The target was a NifU-like protein from Verrucomicrobiota, possibly a single domain of it.

Target sequence: MDTEIYQEIIFQHSRRPRNFGCLETATHSASGQNASCGDAIQVQLILEDNIIREITFYSSACAICTASASIMTSEVKGLAKAQALGVVLDFRKMVADGILSEKFPDHLKALRGIHQFPQRVKCATLPWETLAVALHSSPS

Starting minibinder sequence: SEEAARRRRERLVEDYRSLFAVSLAAALGEGATPEQLRRLFANFRRIVGELDVTPAERRALDALVEEIRRHMRRVIAALQ

All structures and outcomes here were computed rather than measured, with each effect judged by comparing predicted interfaces.

Trial 1 made two mutations in the starting binder, L19W and A32V. L19, on helix 1, lay against target I10, F11, S14 and A63, while A32 sat in a loop with no steady contact. The pair probably left the binder holding the target far less tightly, and the starting design remained the parent. The variant could not be placed reliably on the target. Tryptophan may have been too bulky for the leucine's site, although its effect was not separated from that of A32V.

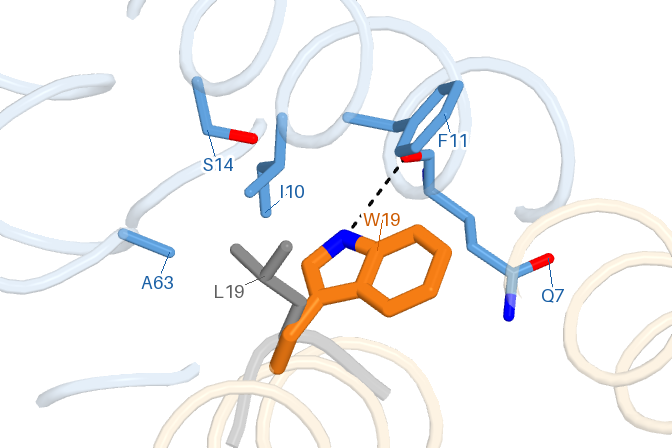
Binder mutation L19W is shown with target Q7, I10, F11, S14 and A63, with the old side chain in gray, the new one in orange and target residues in blue. The close-ups each come from a single predicted structure, whose polar contacts are dashed; the discussion ignores those that don't recur across predictions.

Trial 2 made F20I on binder helix 1, where the phenylalanine only grazed target Q7 and F11. With this mutation, predicted affinity stayed about where it was, and the parent was kept. Isoleucine grazed the same residues, while a few contacts shifted elsewhere. The aromatic ring therefore seemed to contribute little that another hydrophobic side chain could not.

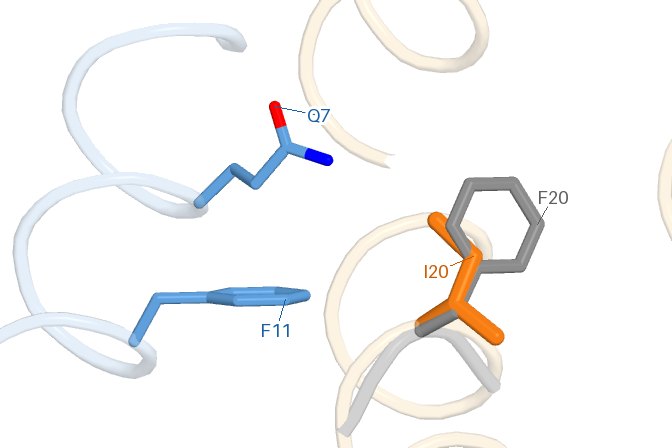
Binder mutation F20I is shown beside target Q7 and F11.

Trial 3 reversed a charge on binder helix 1 with E30K, replacing a glutamate that rested against target M1. Predicted binding after this mutation was weaker, so it was dropped. The lysine lay against target Y6 instead, and binder Y16 lost touch with target R15. These contacts did not clearly explain the result, though the position may have preferred a negative charge.

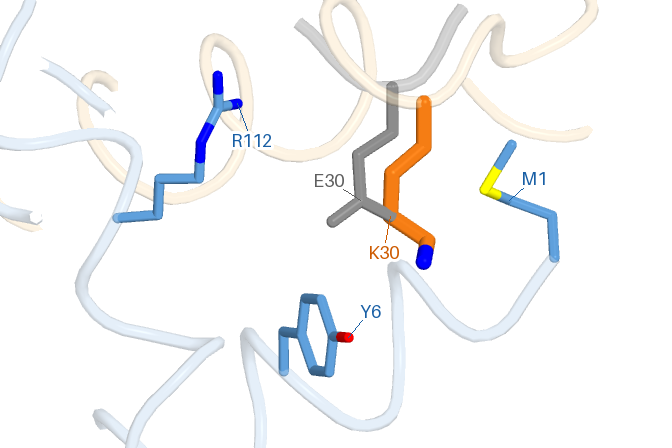
Binder mutation E30K is shown with target M1, Y6 and R112.

Trial 4 combined F20K on binder helix 1 with R39K on helix 2. F20 brushed target Q7 and F11, and R39 lay against target E4 and formed a salt bridge with it. Once both mutations were made, the modelled interaction was severely undermined, and the parent stood. Binder K20 hydrogen-bonded to target Q7, while K39 still touched target E4 but without the salt bridge. Either that loss or the cost of placing a charge near the target's F11 ring could have been responsible.

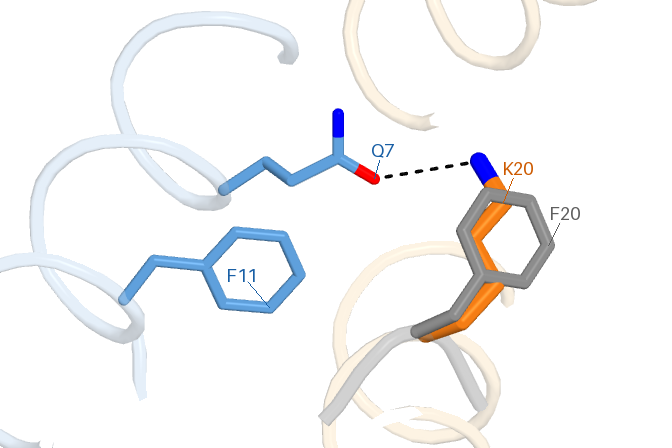
Binder mutation F20K is shown beside target Q7 and F11.

Trial 5 made L19K alone, changing the binder leucine that contacted target I10, F11, S14 and A63. This probably left the binder much more loosely bound, and it was not kept. The lysine still lay against target I10, F11 and A63 and hydrogen-bonded to S14, but binder D15 lost its hydrogen bond to the backbone of target A63. The new bond was likely poor compensation for taking a charged group out of water and into a largely hydrophobic site.

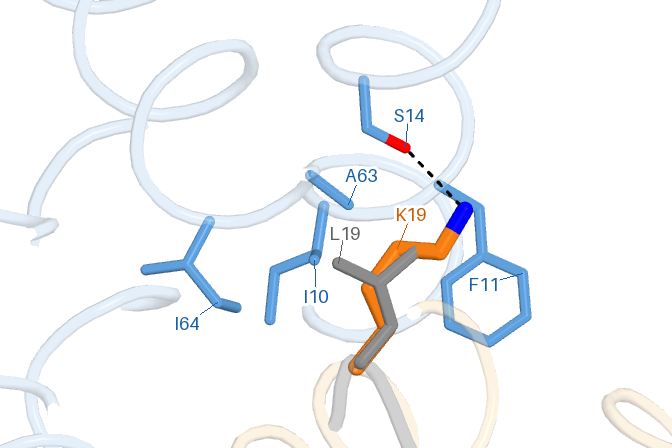
Binder mutation L19K is shown among target I10, F11, S14, A63 and I64.

Trial 6 used L19A to shorten the same side chain, which spanned target I10, F11, S14 and A63. With alanine there, predicted affinity fell sharply, and the parent was unchanged. Of the leucine's partners, only target F11 stayed within reach. Because alanine suits a helix and adds neither bulk nor charge, the loss suggested that the leucine's hydrophobic packing was itself important.

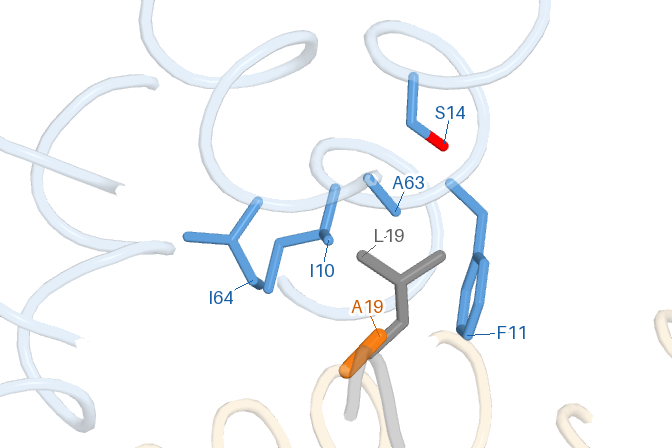
Binder mutation L19A is shown among target I10, F11, S14, A63 and I64.

Trial 7 made V22Y on binder helix 1, where valine nestled against target I64, G113, I114 and F117. Computed binding after the mutation was weaker, so valine stayed. Tyrosine kept those partners and added hydrogen bonds to the target backbone at A110 and G113. However, binder D15 and S18 lost their hydrogen bonds to target A63 and R120, respectively, and binder A21 came away from target F117. The larger ring may have gained its local contacts by unseating the neighbouring stretch of helix.

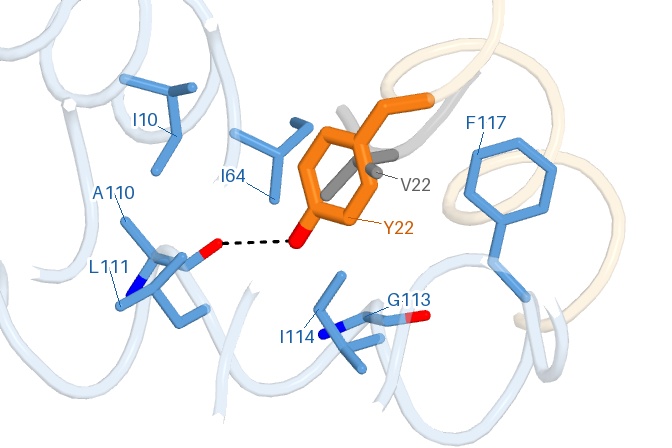
Binder mutation V22Y is shown with target I64, A110, G113, I114 and F117.

Trial 8 made L51E in a binder loop, where the leucine leaned against target R15. Once it was made, the predicted interaction was strengthened, and this variant became the parent. The glutamate formed a salt bridge with target R15, with no contact changes elsewhere. An acidic partner apparently suited the positively charged arginine better than a purely hydrophobic one did.

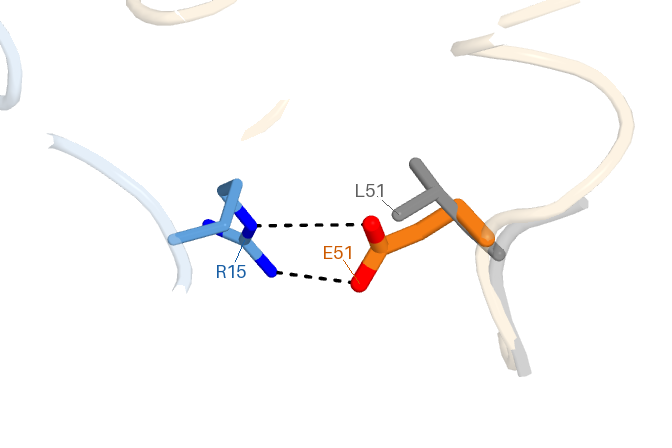
Binder mutation L51E is shown beside target R15.

Trial 9 added S23N and E30W to helix 1 of the new parent. S23 touched and hydrogen-bonded to target Q7, while E30 now only skimmed target M1 and Y6. Together the mutations probably left the binder holding less tightly, and neither was retained. Binder N23 touched target Q7 without the hydrogen bond, W30 settled against target M1 and Y6, and binder N43 and I47 gained packing against target Q7. The extra contact brought no net benefit. Removing the charge at position 30 may have mattered, as with E30K, but the asparagine could also have contributed.

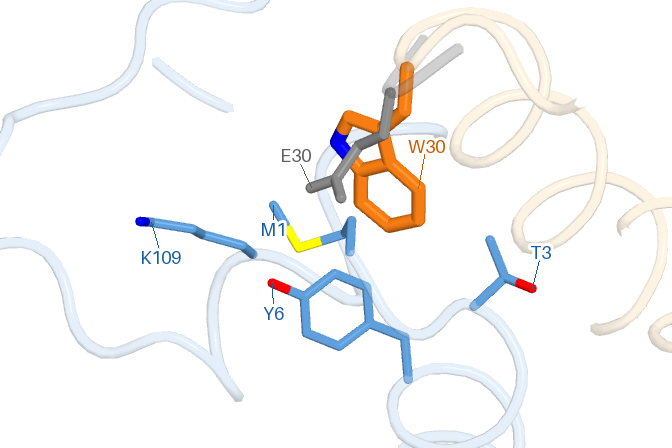
Binder mutation E30W is shown with target M1, T3, Y6 and K109.

Trial 10 made A21E on binder helix 1, at an alanine that touched target F117. With the glutamate, expected affinity stayed roughly level, and the mutation was not carried forward. Binder E21 kept the contact with target F117 and added a salt bridge to target R120. The attraction may only have repaid the cost of partly desolvating and immobilising the longer side chain.

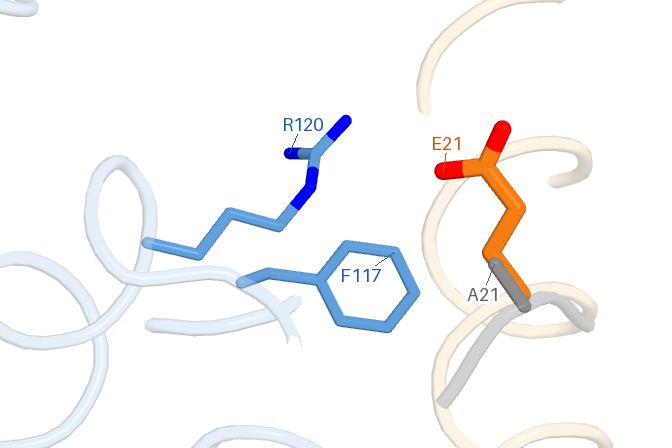
Binder mutation A21E is shown beside target F117 and R120.

Trial 11 made E30I alone, replacing the binder glutamate that lay just within reach of target M1 and Y6. Binding after this mutation was predicted to be weaker, and the parent was retained. Isoleucine packed against target M1 and T3, so lost contact was not the explanation. Every variant at this position had removed the carboxylate and fared worse, which pointed tentatively to a longer-range electrostatic role for it.

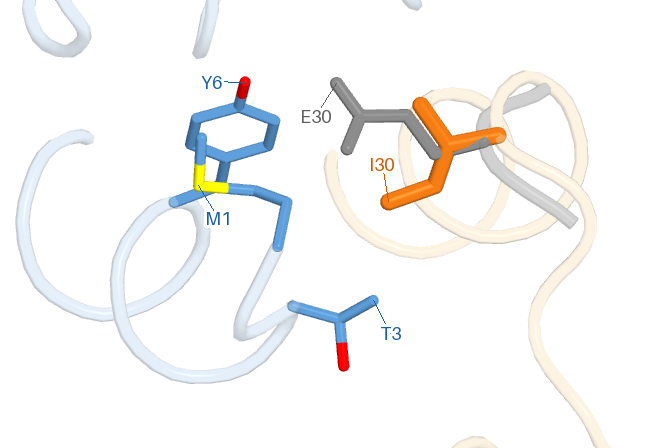
Binder mutation E30I is shown with target M1, T3 and Y6.

Trial 12 paired Y16D with S23T on binder helix 1. In the parent, Y16 lay against target F11, and S23 touched and hydrogen-bonded to target Q7. Once both were made, the modelled interaction was strengthened, and they joined L51E in the parent. Binder D16 still touched target F11 and formed a salt bridge with R15, while T23 contacted target Q7 without a hydrogen bond. Binder L19 traded target S14 for I64, and binder F44 and I47 gained contacts with target Q7. More negative charge near target R15 was a plausible cause, but neither mutation was tested alone, so the gain belonged to the pair.

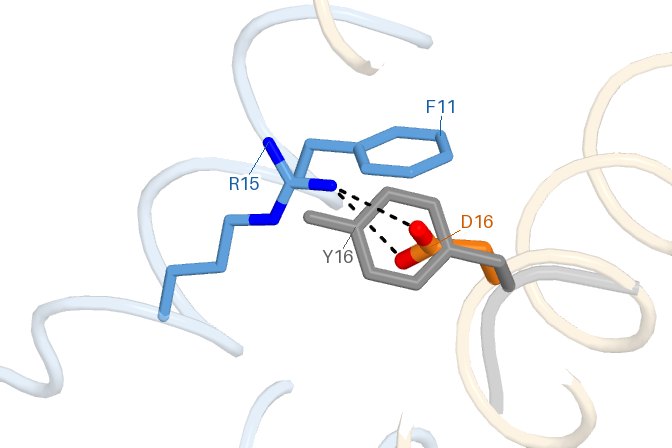
Binder mutation Y16D is shown beside target F11 and R15.

Trial 13 combined T23N on binder helix 1 with F44W on helix 2. T23 rested on target Q7, while F44 lay against target F11 and made a backbone hydrogen bond with target Q7. The pair probably left the binder far less tightly bound, and it was discarded. No dependable bound arrangement emerged, so there were no new contacts to interpret. Tryptophan may have crowded target F11, or asparagine may have fitted poorly at position 23, where it had also accompanied a loss in trial 9.

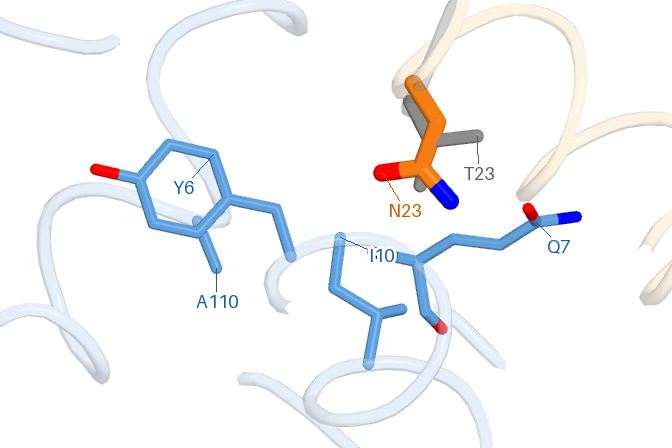
Binder mutation T23N is shown with target Y6, Q7, I10 and A110.

Trial 14 made L19Q, at a binder leucine that now contacted target I10, F11, A63 and I64. With glutamine, predicted affinity fell steeply, and leucine was kept. The binder's position on the target became uncertain. Glutamine is close to leucine in size but polar, so together with the earlier substitutions it suggested that this site needed both hydrophobic character and a suitable volume.

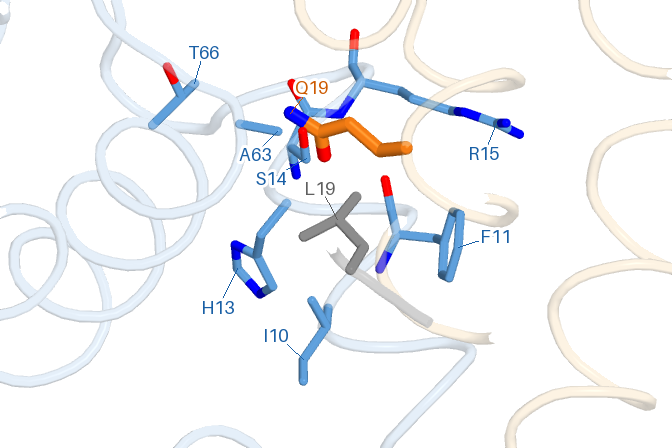
Binder mutation L19Q is shown with the variant laid onto the parent's pose, near target I10, F11, S14 and A63.

Trial 15 made A26N on binder helix 1, where alanine made only glancing contact with target G113. Predicted binding after the mutation was stronger, and the variant became the parent. The asparagine hydrogen-bonded to the target backbone at K109, A110 and G113. Binder L19 regained target S14 and binder V22 reached target I10, although binder F44 lost its backbone hydrogen bond with target Q7. The compact amide likely satisfied available backbone groups without the disruption that tyrosine at position 22 had brought when it reached the same region.

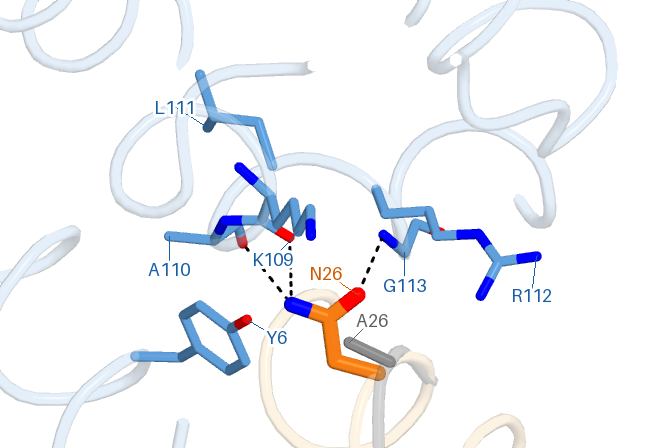
Binder mutation A26N is shown with target Y6 and the stretch from K109 to G113.

Trial 16 made R39N and R46E on binder helix 2. R39 lay against target E4 in a salt bridge, and R46 was salt-bridged to target E8. Once both mutations were made, the computed interaction was badly undermined, and the parent was kept. The variant had no trustworthy placement on the target. Removing one positive charge and reversing another presumably spoiled the match to these glutamates, though the share due to each mutation was unknown.

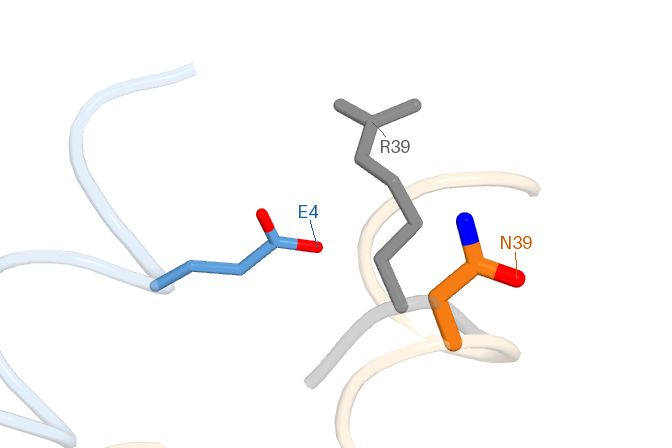
Binder mutation R39N is shown beside target E4.

The best design overall came from trial 15 and carried Y16D, S23T, A26N and L51E. It was predicted to bind far better than the starting design, and its interface was modelled with confidence.

Final sequence: SEEAARRRRERLVEDDRSLFAVTLANALGEGATPEQLRRLFANFRRIVGEEDVTPAERRALDALVEEIRRHMRRVIAALQ

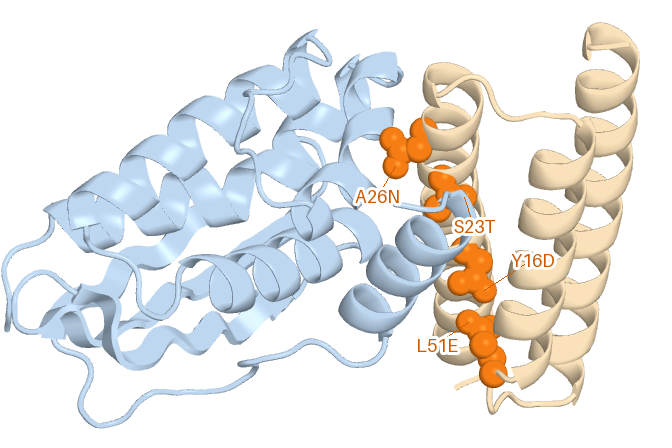
The whole final complex is shown with the target in pale blue, the binder in pale orange and the side chains that differ from the start as orange spheres.

The predictions favored a binder with a closely fitted hydrophobic centre. Its clearest requirement was leucine at position 19, set against target I10, F11, S14, A63 and I64. Beside it, a compact valine at 22 suited the surface around target G113, I114 and F117 better than tyrosine did. Binder F44 and I47 also covered target F11, although neither was tested alone.

Around that centre, the predictions favored polar side chains matched to their surroundings. Binder E51 and D16 supplied acidic partners for target R15, with the support for D16 shared with T23, which lay against target Q7. Asparagine at 26 engaged the target backbone at K109, A110 and G113. Arginines at 39 and 46 faced target E4 and E8 and appeared worth keeping, on the evidence of paired mutations. Glutamate remained preferred at 30 despite making little direct contact, whereas isoleucine at 20 and glutamate at 21 were tolerated without clear gain.

The predictions disfavored small, polar or charged residues at binder position 19, a bulky ring at 22 and loss of the acid at 30. Tryptophan at 19 or 44, lysine at 20, asparagine at 23 and replacement of R39 or R46 were also suspect, though each appeared only in combinations. Extra contacts alone were a poor guide, since several variants gained packing, hydrogen bonds or a salt bridge with no rise in predicted affinity.